# Nanobody design against a YlxR domain-containing protein

The target was a YlxR domain-containing protein from the Terrabacteria group.

Target sequence: MKKVPLRMCVVTRNREEKRNLLRIVKTPTGEIQVDTTGKLNGKGAYITKSKEVLEIAKKNKALDRALELEIPESIYEEIEKYI

Starting nanobody, numbered sequentially like the target: QVQLVESGGGLVQAGGSLRLSCAASGNISSTYLMGWYRQTPGSQRELVATIYRSEKNPAGNTNYVDSVKGRFTISGDNAKNTVYLQMSSLKPEDTAVYYCNLVMISRSTGEAVEYWGQGTQVTVSS

A model of the two together, with the target as the first chain:
Amino acid sequence: MKKVPLRMCVVTRNREEKRNLLRIVKTPTGEIQVDTTGKLNGKGAYITKSKEVLEIAKKNKALDRALELEIPESIYEEIEKYI
Amino acid sequence: QVQLVESGGGLVQAGGSLRLSCAASGNISSTYLMGWYRQTPGSQRELVATIYRSEKNPAGNTNYVDSVKGRFTISGDNAKNTVYLQMSSLKPEDTAVYYCNLVMISRSTGEAVEYWGQGTQVTVSS
Repeated sequence: MKKVPLRMCVVTRNREEKRNLLRIVKTPTGEIQVDTTGKLNGKGAYITKSKEVLEIAKKNKALDRALELEIPESIYEEIEKYI
Repeated sequence: QVQLVESGGGLVQAGGSLRLSCAASGNISSTYLMGWYRQTPGSQRELVATIYRSEKNPAGNTNYVDSVKGRFTISGDNAKNTVYLQMSSLKPEDTAVYYCNLVMISRSTGEAVEYWGQGTQVTVSS
């Protein structure tokens, strides 16, 4: 079987297959986007596709620290669509 | 409902060591993030170290900010709902109030709930 790339969730610190994670990107212009393609330019952070993990991330600001800016509520709402 | 009690702070010379403890009282869910933040006057609280635990990973995964990697070790005693921060090779820039933090998932709502301790002072003299 072909080995699948692993990435680390910023909340759980587990290394997981990329398909179990969602990439959140700070683009070069400073916008935050959910990246389902893996092709967006910018600094990325990964989070497990899990409601519990997302709720912890909102409270402890894990994505804000990883991307070095405040994550808008609209981004959390968008993430929920893929969970 | 949950209370966090820190202990172990104090005054120490540069190069020295301290061990902080944080005990959580009350009902703790099986999925939580627990750890330590620190704060100097005029600054925001800064993450230091955390442990994430779940039913599938009761031993937990740790995380550290780069500035403390290799010097600080976070560990836990799951039976006592306690985490420890072993601080070694302390530097004057580690001087801060250290706060214990707990984020857990409420079983009744599925939402995260956050608790903070009162803080313990660590002072590192040069």

All structures and binding outcomes described here were computed, not measured.

## CDR3 and CDR1 along the target helix

Next to the starting design, the Glu111→Lys variant was predicted to bind better. This CDR3 position only grazed the target's Glu55 before and after, and the binder's Thr31 lost its packing against target Glu52. The contacts did not explain the gain, though removing a negative charge near Glu55 may have eased repulsion. Lys111 was carried forward.

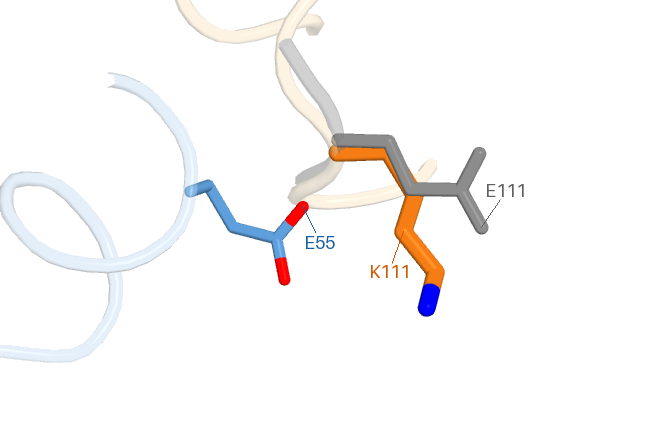
Glu111→Lys near target Glu55, with the old side chain in gray, the new one in orange and target residues in blue. Dashes in these pictures mark polar contacts in a single prediction; the discussion ignores those that don't recur across predictions.

The Thr31→Pro/Gly110→Arg candidate was set against the best design so far, and its computed binding was superior. In CDR1, Pro31 packed against target Glu52, which threonine had only brushed. In CDR3, Arg110 formed a salt bridge with the same glutamate, where glycine had merely skimmed Glu55. Framework Asn61 lost a hydrogen bond to the backbone of target Arg13. Closer packing and charge pairing could each have helped, but their effects could not be separated. Both substitutions were kept.

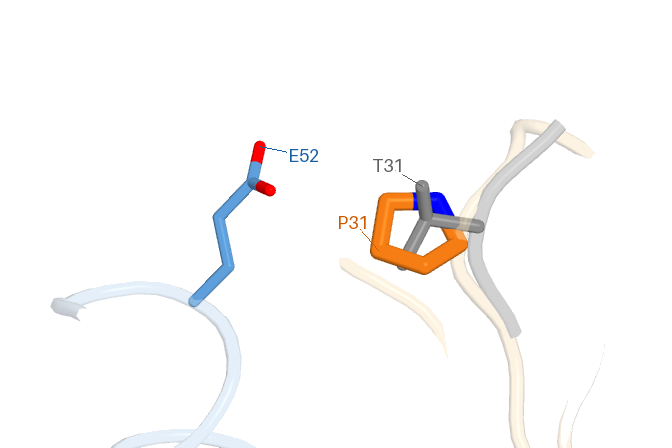
Thr31→Pro beside target Glu52.

The Ile105→Val variant was expected to bind about as tightly as the best design so far. Valine packed against target Glu52 and Ile56 just as isoleucine had, suggesting that the extra carbon of isoleucine added little at this CDR3 position. Ile105 stayed.

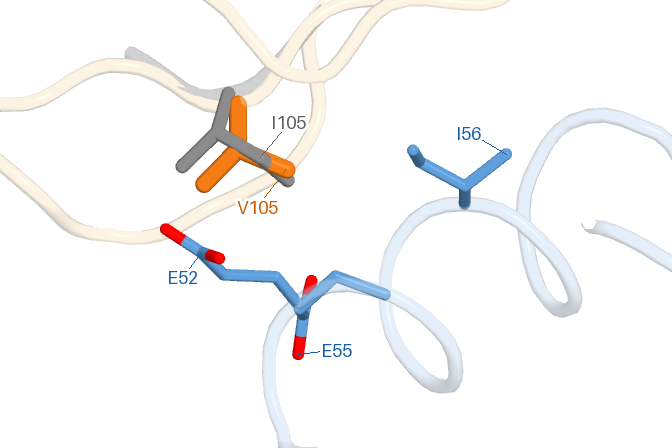
Ile105→Val with target Glu52, Glu55 and Ile56.

Compared with the best design so far, Ile105→Phe was predicted to bind better. The ring lay against target Lys51, Glu52 and Glu55, whereas isoleucine had reached Glu52 and Ile56. The binder's Pro31 and Ala112 picked up packing on Ile56, and its Arg107 gained a salt bridge with Glu52. Lysine and glutamate have nonpolar stems beneath their charged tips, and a broad ring probably covered these well. Phe105 was carried forward.

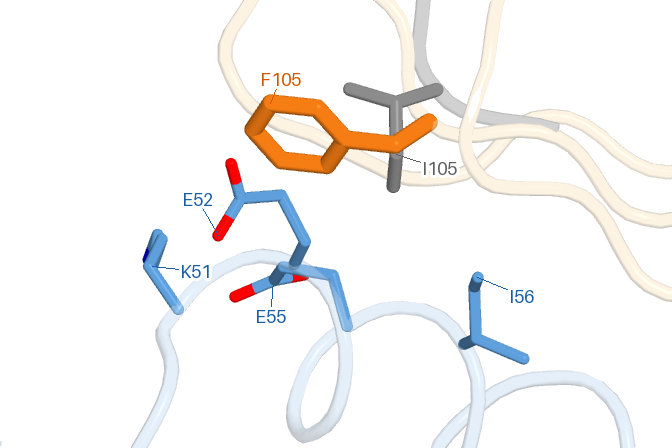
Ile105→Phe with target Lys51, Glu52, Glu55 and Ile56.

## Contacts from all three CDRs

When Pro31→Ile/Tyr52→Gly was set against the best design so far, its modelled binding was far inferior. Pro31 had rested on target Glu52 and Ile56, and the binder's Tyr52, in CDR2, on the target loop residues Val11 and Thr12. The variant could not be placed reliably on the target. Glycine removed the ring that covered that loop, while isoleucine changed the shape and rigidity of CDR1, so either could have been responsible. Neither was kept.

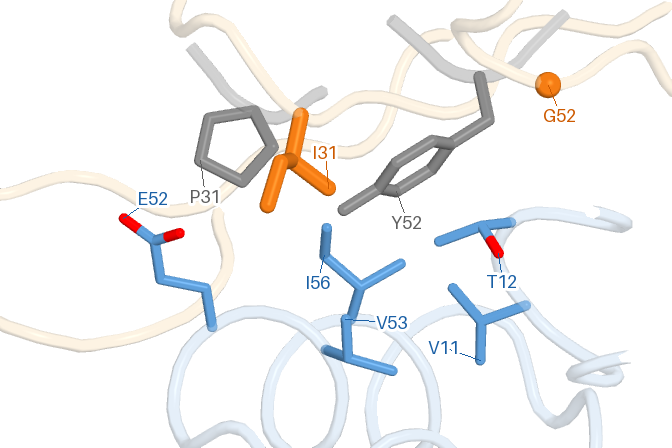
Pro31→Ile/Tyr52→Gly with target Val11, Thr12, Glu52, Val53 and Ile56.

The Lys111→Pro variant was predicted to bind far less tightly than the best design so far. Lys111 now sat close to the like charges of target Lys51 and Lys58, so removing its charge might have seemed helpful, yet no dependable binding arrangement emerged. Proline restricts the backbone and lacks an amide hydrogen, and it may have distorted the loop that presents the binder's Phe105 and Ala112. Lys111 stayed.

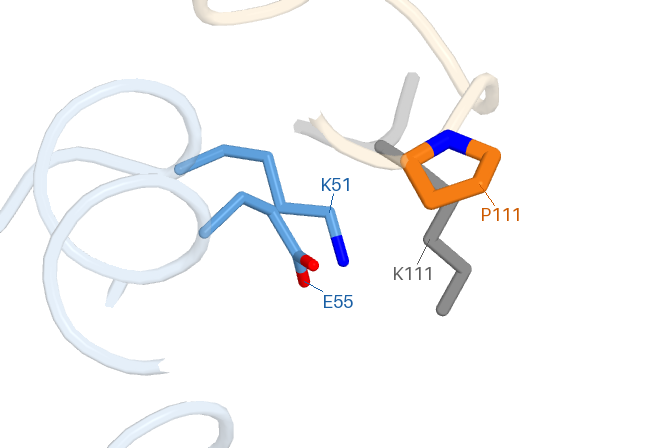
Lys111→Pro laid onto the earlier design's pose, with target Lys51 and Glu55.

Next to the best design so far, Tyr52→Phe was computed to bind equally well. Phenylalanine preserved the packing on target Val11 and Thr12, which suggested that the ring made this contact and the hydroxyl was dispensable. Tyr52 was retained.

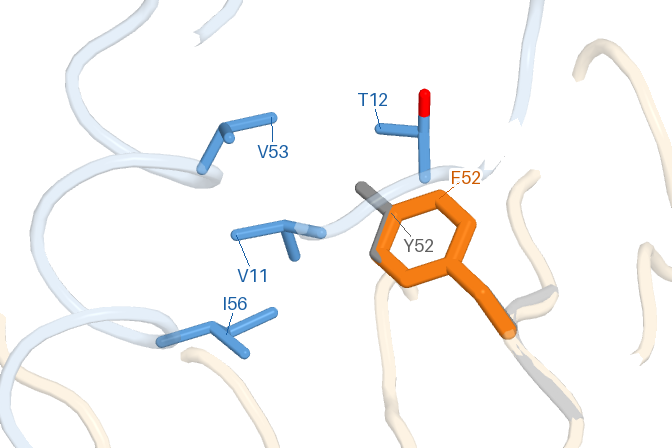
Tyr52→Phe with target Val11, Thr12, Val53 and Ile56.

The Ala112→Gln candidate was weighed against the best design so far, and its predicted binding was far inferior. The methyl group of this CDR3 alanine had fitted against target Glu55 and Ile56, and with glutamine the model found no convincing complex. A longer, polar side chain probably had no room so close to the helix. Ala112 stayed.

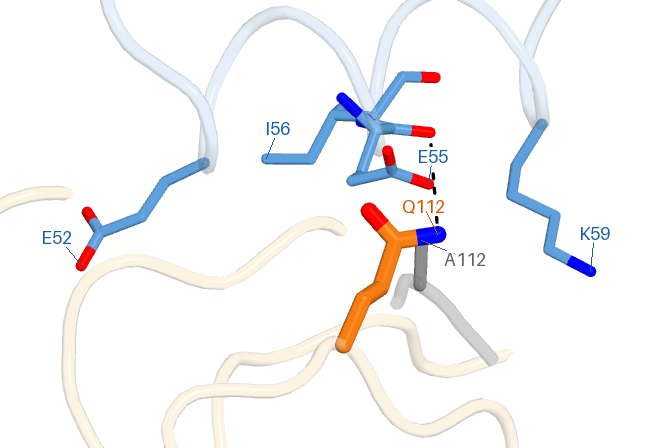
Ala112→Gln with target Glu52, Glu55, Ile56 and Lys59.

The Phe105→Lys variant was expected to bind much less tightly than the best design so far. The ring had spanned target Lys51, Glu52 and Glu55, and without it the binder's placement became uncertain. Although lysine could in principle pair with either glutamate, the site appeared to need a broad packing surface more than an opposite charge. Phe105 was retained.

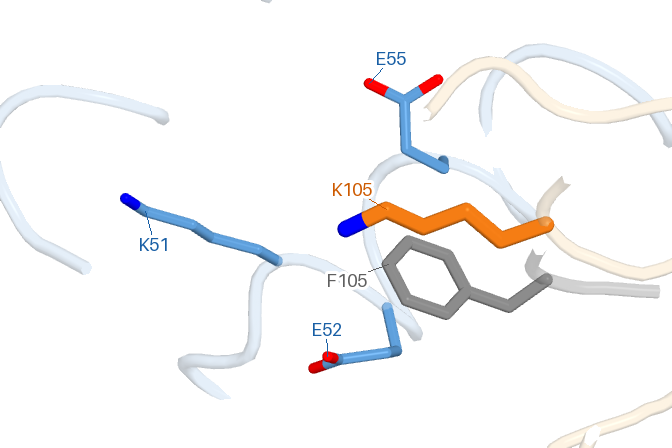
Phe105→Lys with target Lys51, Glu52 and Glu55.

Beside the best design so far, Asn57→Leu was predicted to bind equally well. Leucine at this CDR2 position packed on target Asn14, which asparagine had scarcely reached, but the binder's Asn61 lost its hydrogen bond to that residue. The gain and loss may have cancelled, or both may have been minor. The substitution was not adopted.

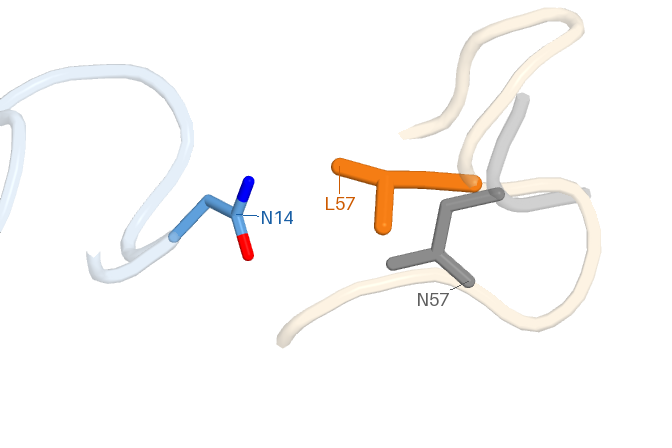
Asn57→Leu beside target Asn14.

Arg110→Thr was set against the best design so far, and its computed binding was indistinguishable. In the design carrying Phe105, Arg110 lay against target Lys51 and no longer paired with Glu52. Threonine made only glancing contact with Lys51 and Glu55, and the hydrogen bond from binder Asn61 to target Asn14 disappeared. The long, charged side chain thus seemed unnecessary in this setting, though it stayed in the design.

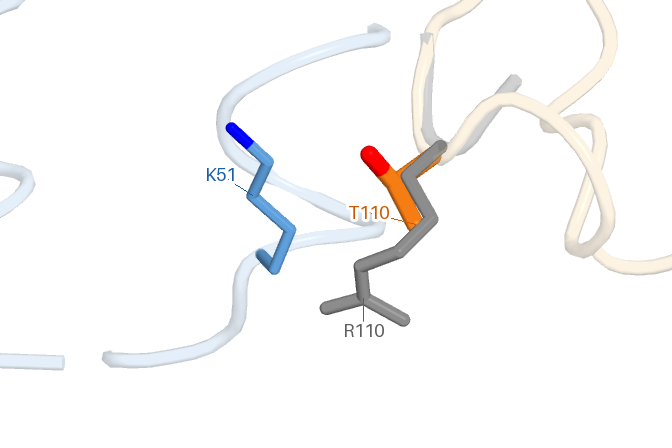
Arg110→Thr near target Lys51.

The Tyr52→Trp/Ala112→Tyr variant was predicted to bind far less tightly than the best design so far. It enlarged both the CDR2 side chain on target Val11 and Thr12 and the CDR3 side chain on Glu55 and Ile56, and it yielded no trustworthy pose. Given the glutamine result, crowding at position 112 was a plausible cause, but Trp52 was never tested alone. Neither substitution was kept.

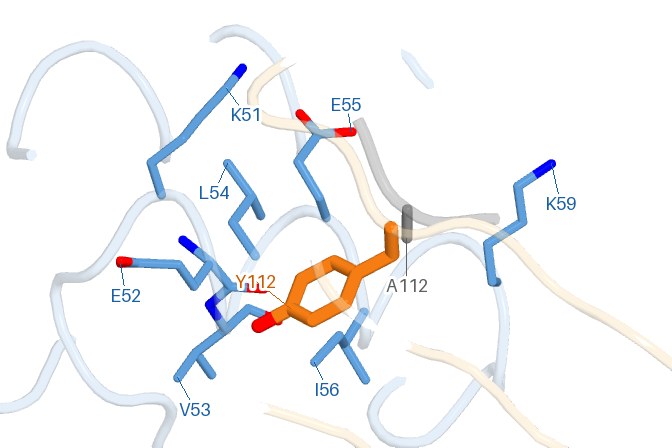
Ala112→Tyr laid onto the earlier design's pose, with target Lys51, Glu52, Glu55, Ile56 and Lys59.

## The CDR3 patch over target Lys51, Glu52 and Glu55

Next to the best design so far, Phe105→Tyr was modelled as binding equally well. Tyrosine covered target Lys51, Glu52 and Glu55 as phenylalanine had. The charged surroundings apparently accommodated a hydroxyl without rewarding it, and Phe105 stayed.

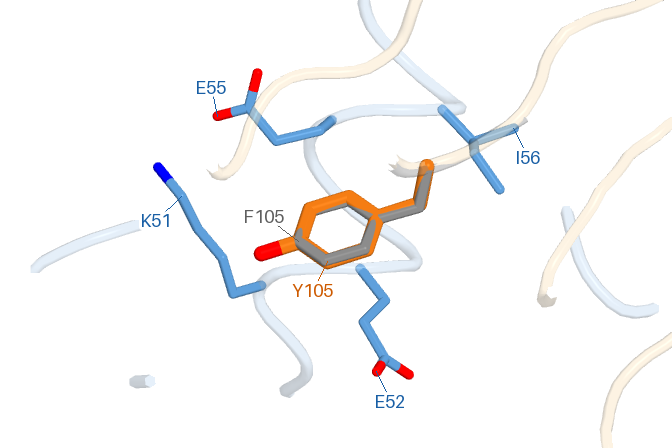
Phe105→Tyr with target Lys51, Glu52, Glu55 and Ile56.

When Tyr52→Phe/Phe105→Trp was set against the best design so far, its predicted binding was comparable. Binder Phe52 remained on target Val11 and Thr12, and Trp105 on Lys51, Glu52 and Glu55, although the binder's Arg107 lost its salt bridge to Glu52. Since Tyr52→Phe alone had made no clear difference, position 105 seemed to tolerate the larger ring. The pair was not adopted.

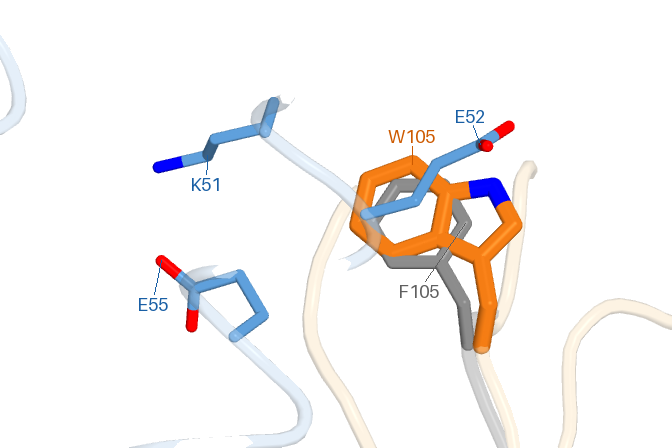
Phe105→Trp with target Lys51, Glu52 and Glu55.

The Phe105→Leu variant was expected to bind less tightly than the best design so far. Leucine kept target Glu52 and Glu55 but no longer packed on Lys51. Elsewhere in CDR3, Glu114 gained packing on target Lys59, while Arg107 lost its salt bridge to Glu52 and Ala112 its packing on Ile56. The tryptophan candidate had lost that bridge without evident cost, so reduced coverage of the helix was the likelier cause. Phe105 was retained.

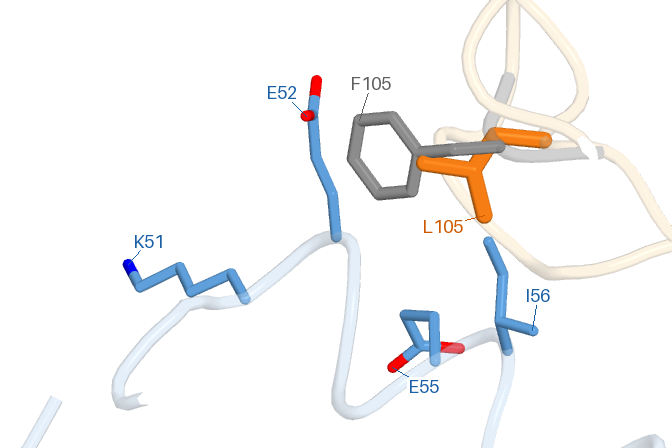
Phe105→Leu with target Lys51, Glu52, Glu55 and Ile56.

## Loop residues near target Ile56 and Lys51

Compared with the best design so far, Tyr32→Glu was predicted to bind equally well. This CDR1 tyrosine had only skirted target Ile56, and glutamate made no lasting contact with the target. The position probably lay too far out for even this change in size and charge to matter. Tyr32 stayed.

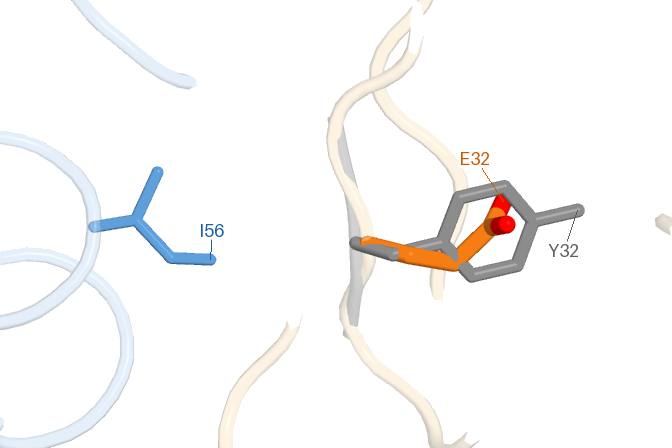
Tyr32→Glu near target Ile56.

The Arg110→Asn candidate was measured up against the best design so far in the model, and its predicted binding was indistinguishable. Asparagine exchanged the arginine's packing on target Lys51 for faint contact with Lys51 and Glu55. As with threonine, a short neutral side chain appeared sufficient, and the substitution was not carried forward.

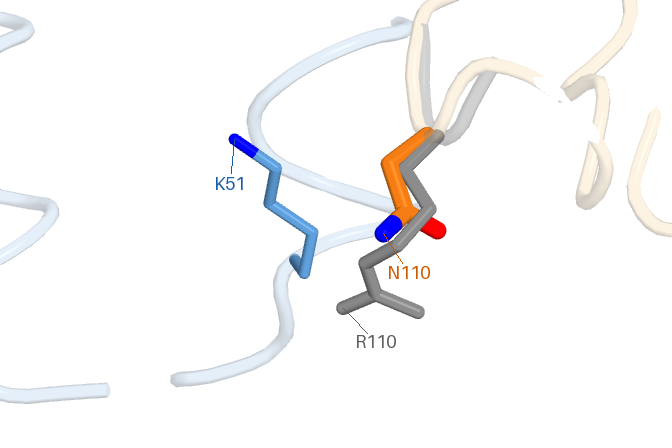
Arg110→Asn near target Lys51.

The Arg110→Ser variant was computed to bind about as tightly as the best design so far. Serine likewise gave up the packing on target Lys51 and only brushed Lys51 and Glu55, reinforcing the inference that this contact contributed little. Arg110 stayed.

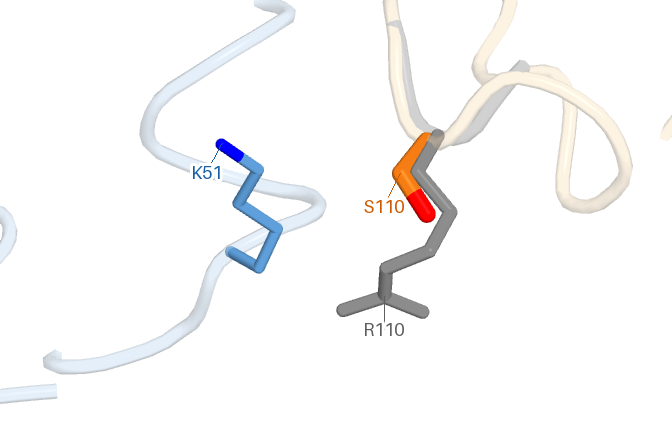
Arg110→Ser near target Lys51.

## What the target wants from a binder

The best design overall carried Thr31→Pro/Ile105→Phe/Gly110→Arg/Glu111→Lys. It was predicted to bind far better than the starting nanobody, with a confidently modelled interface.

Final sequence: QVQLVESGGGLVQAGGSLRLSCAASGNISSPYLMGWYRQTPGSQRELVATIYRSEKNPAGNTNYVDSVKGRFTISGDNAKNTVYLQMSSLKPEDTAVYYCNLVMFSRSTRKAVEYWGQGTQVTVSS

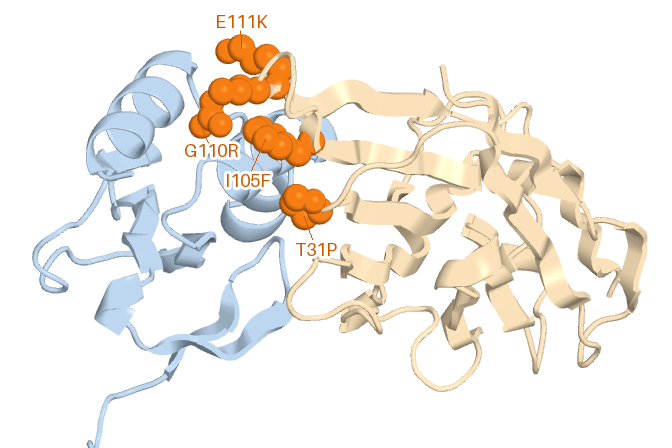
The final complex, with the target in pale blue, the binder in pale orange and the side chains that differ from the start as orange spheres.

The predictions favored close packing along the target helix from Lys51 to Asn60. Binder position 105 did best with an aromatic ring over Lys51, Glu52 and Glu55, and position 112 with its small alanine against Glu55 and Ile56. Lysine was preferred to glutamate at 111, despite nearby positive charges on the target. Pro31 fitted against target Glu52 and Ile56, though its contribution was never isolated. Binder position 52 accepted tyrosine or phenylalanine over the target's Val11 and Thr12.

Other contacts were present but their residues were never varied: binder Leu33 and Val103 around target Ile56, Leu47 on Arg65, Arg107 paired with Glu52, and Asn61 and Asn63 along the stretch from Thr12 to Asn14. Binder positions 32, 57 and 110 tolerated the substitutions tried.

The predictions argued against leucine and especially lysine at 105, proline at 111 and larger side chains at 112. Glycine or tryptophan at binder position 52 and isoleucine at 31 remained suspect, having appeared only in paired substitutions with much poorer predicted binding.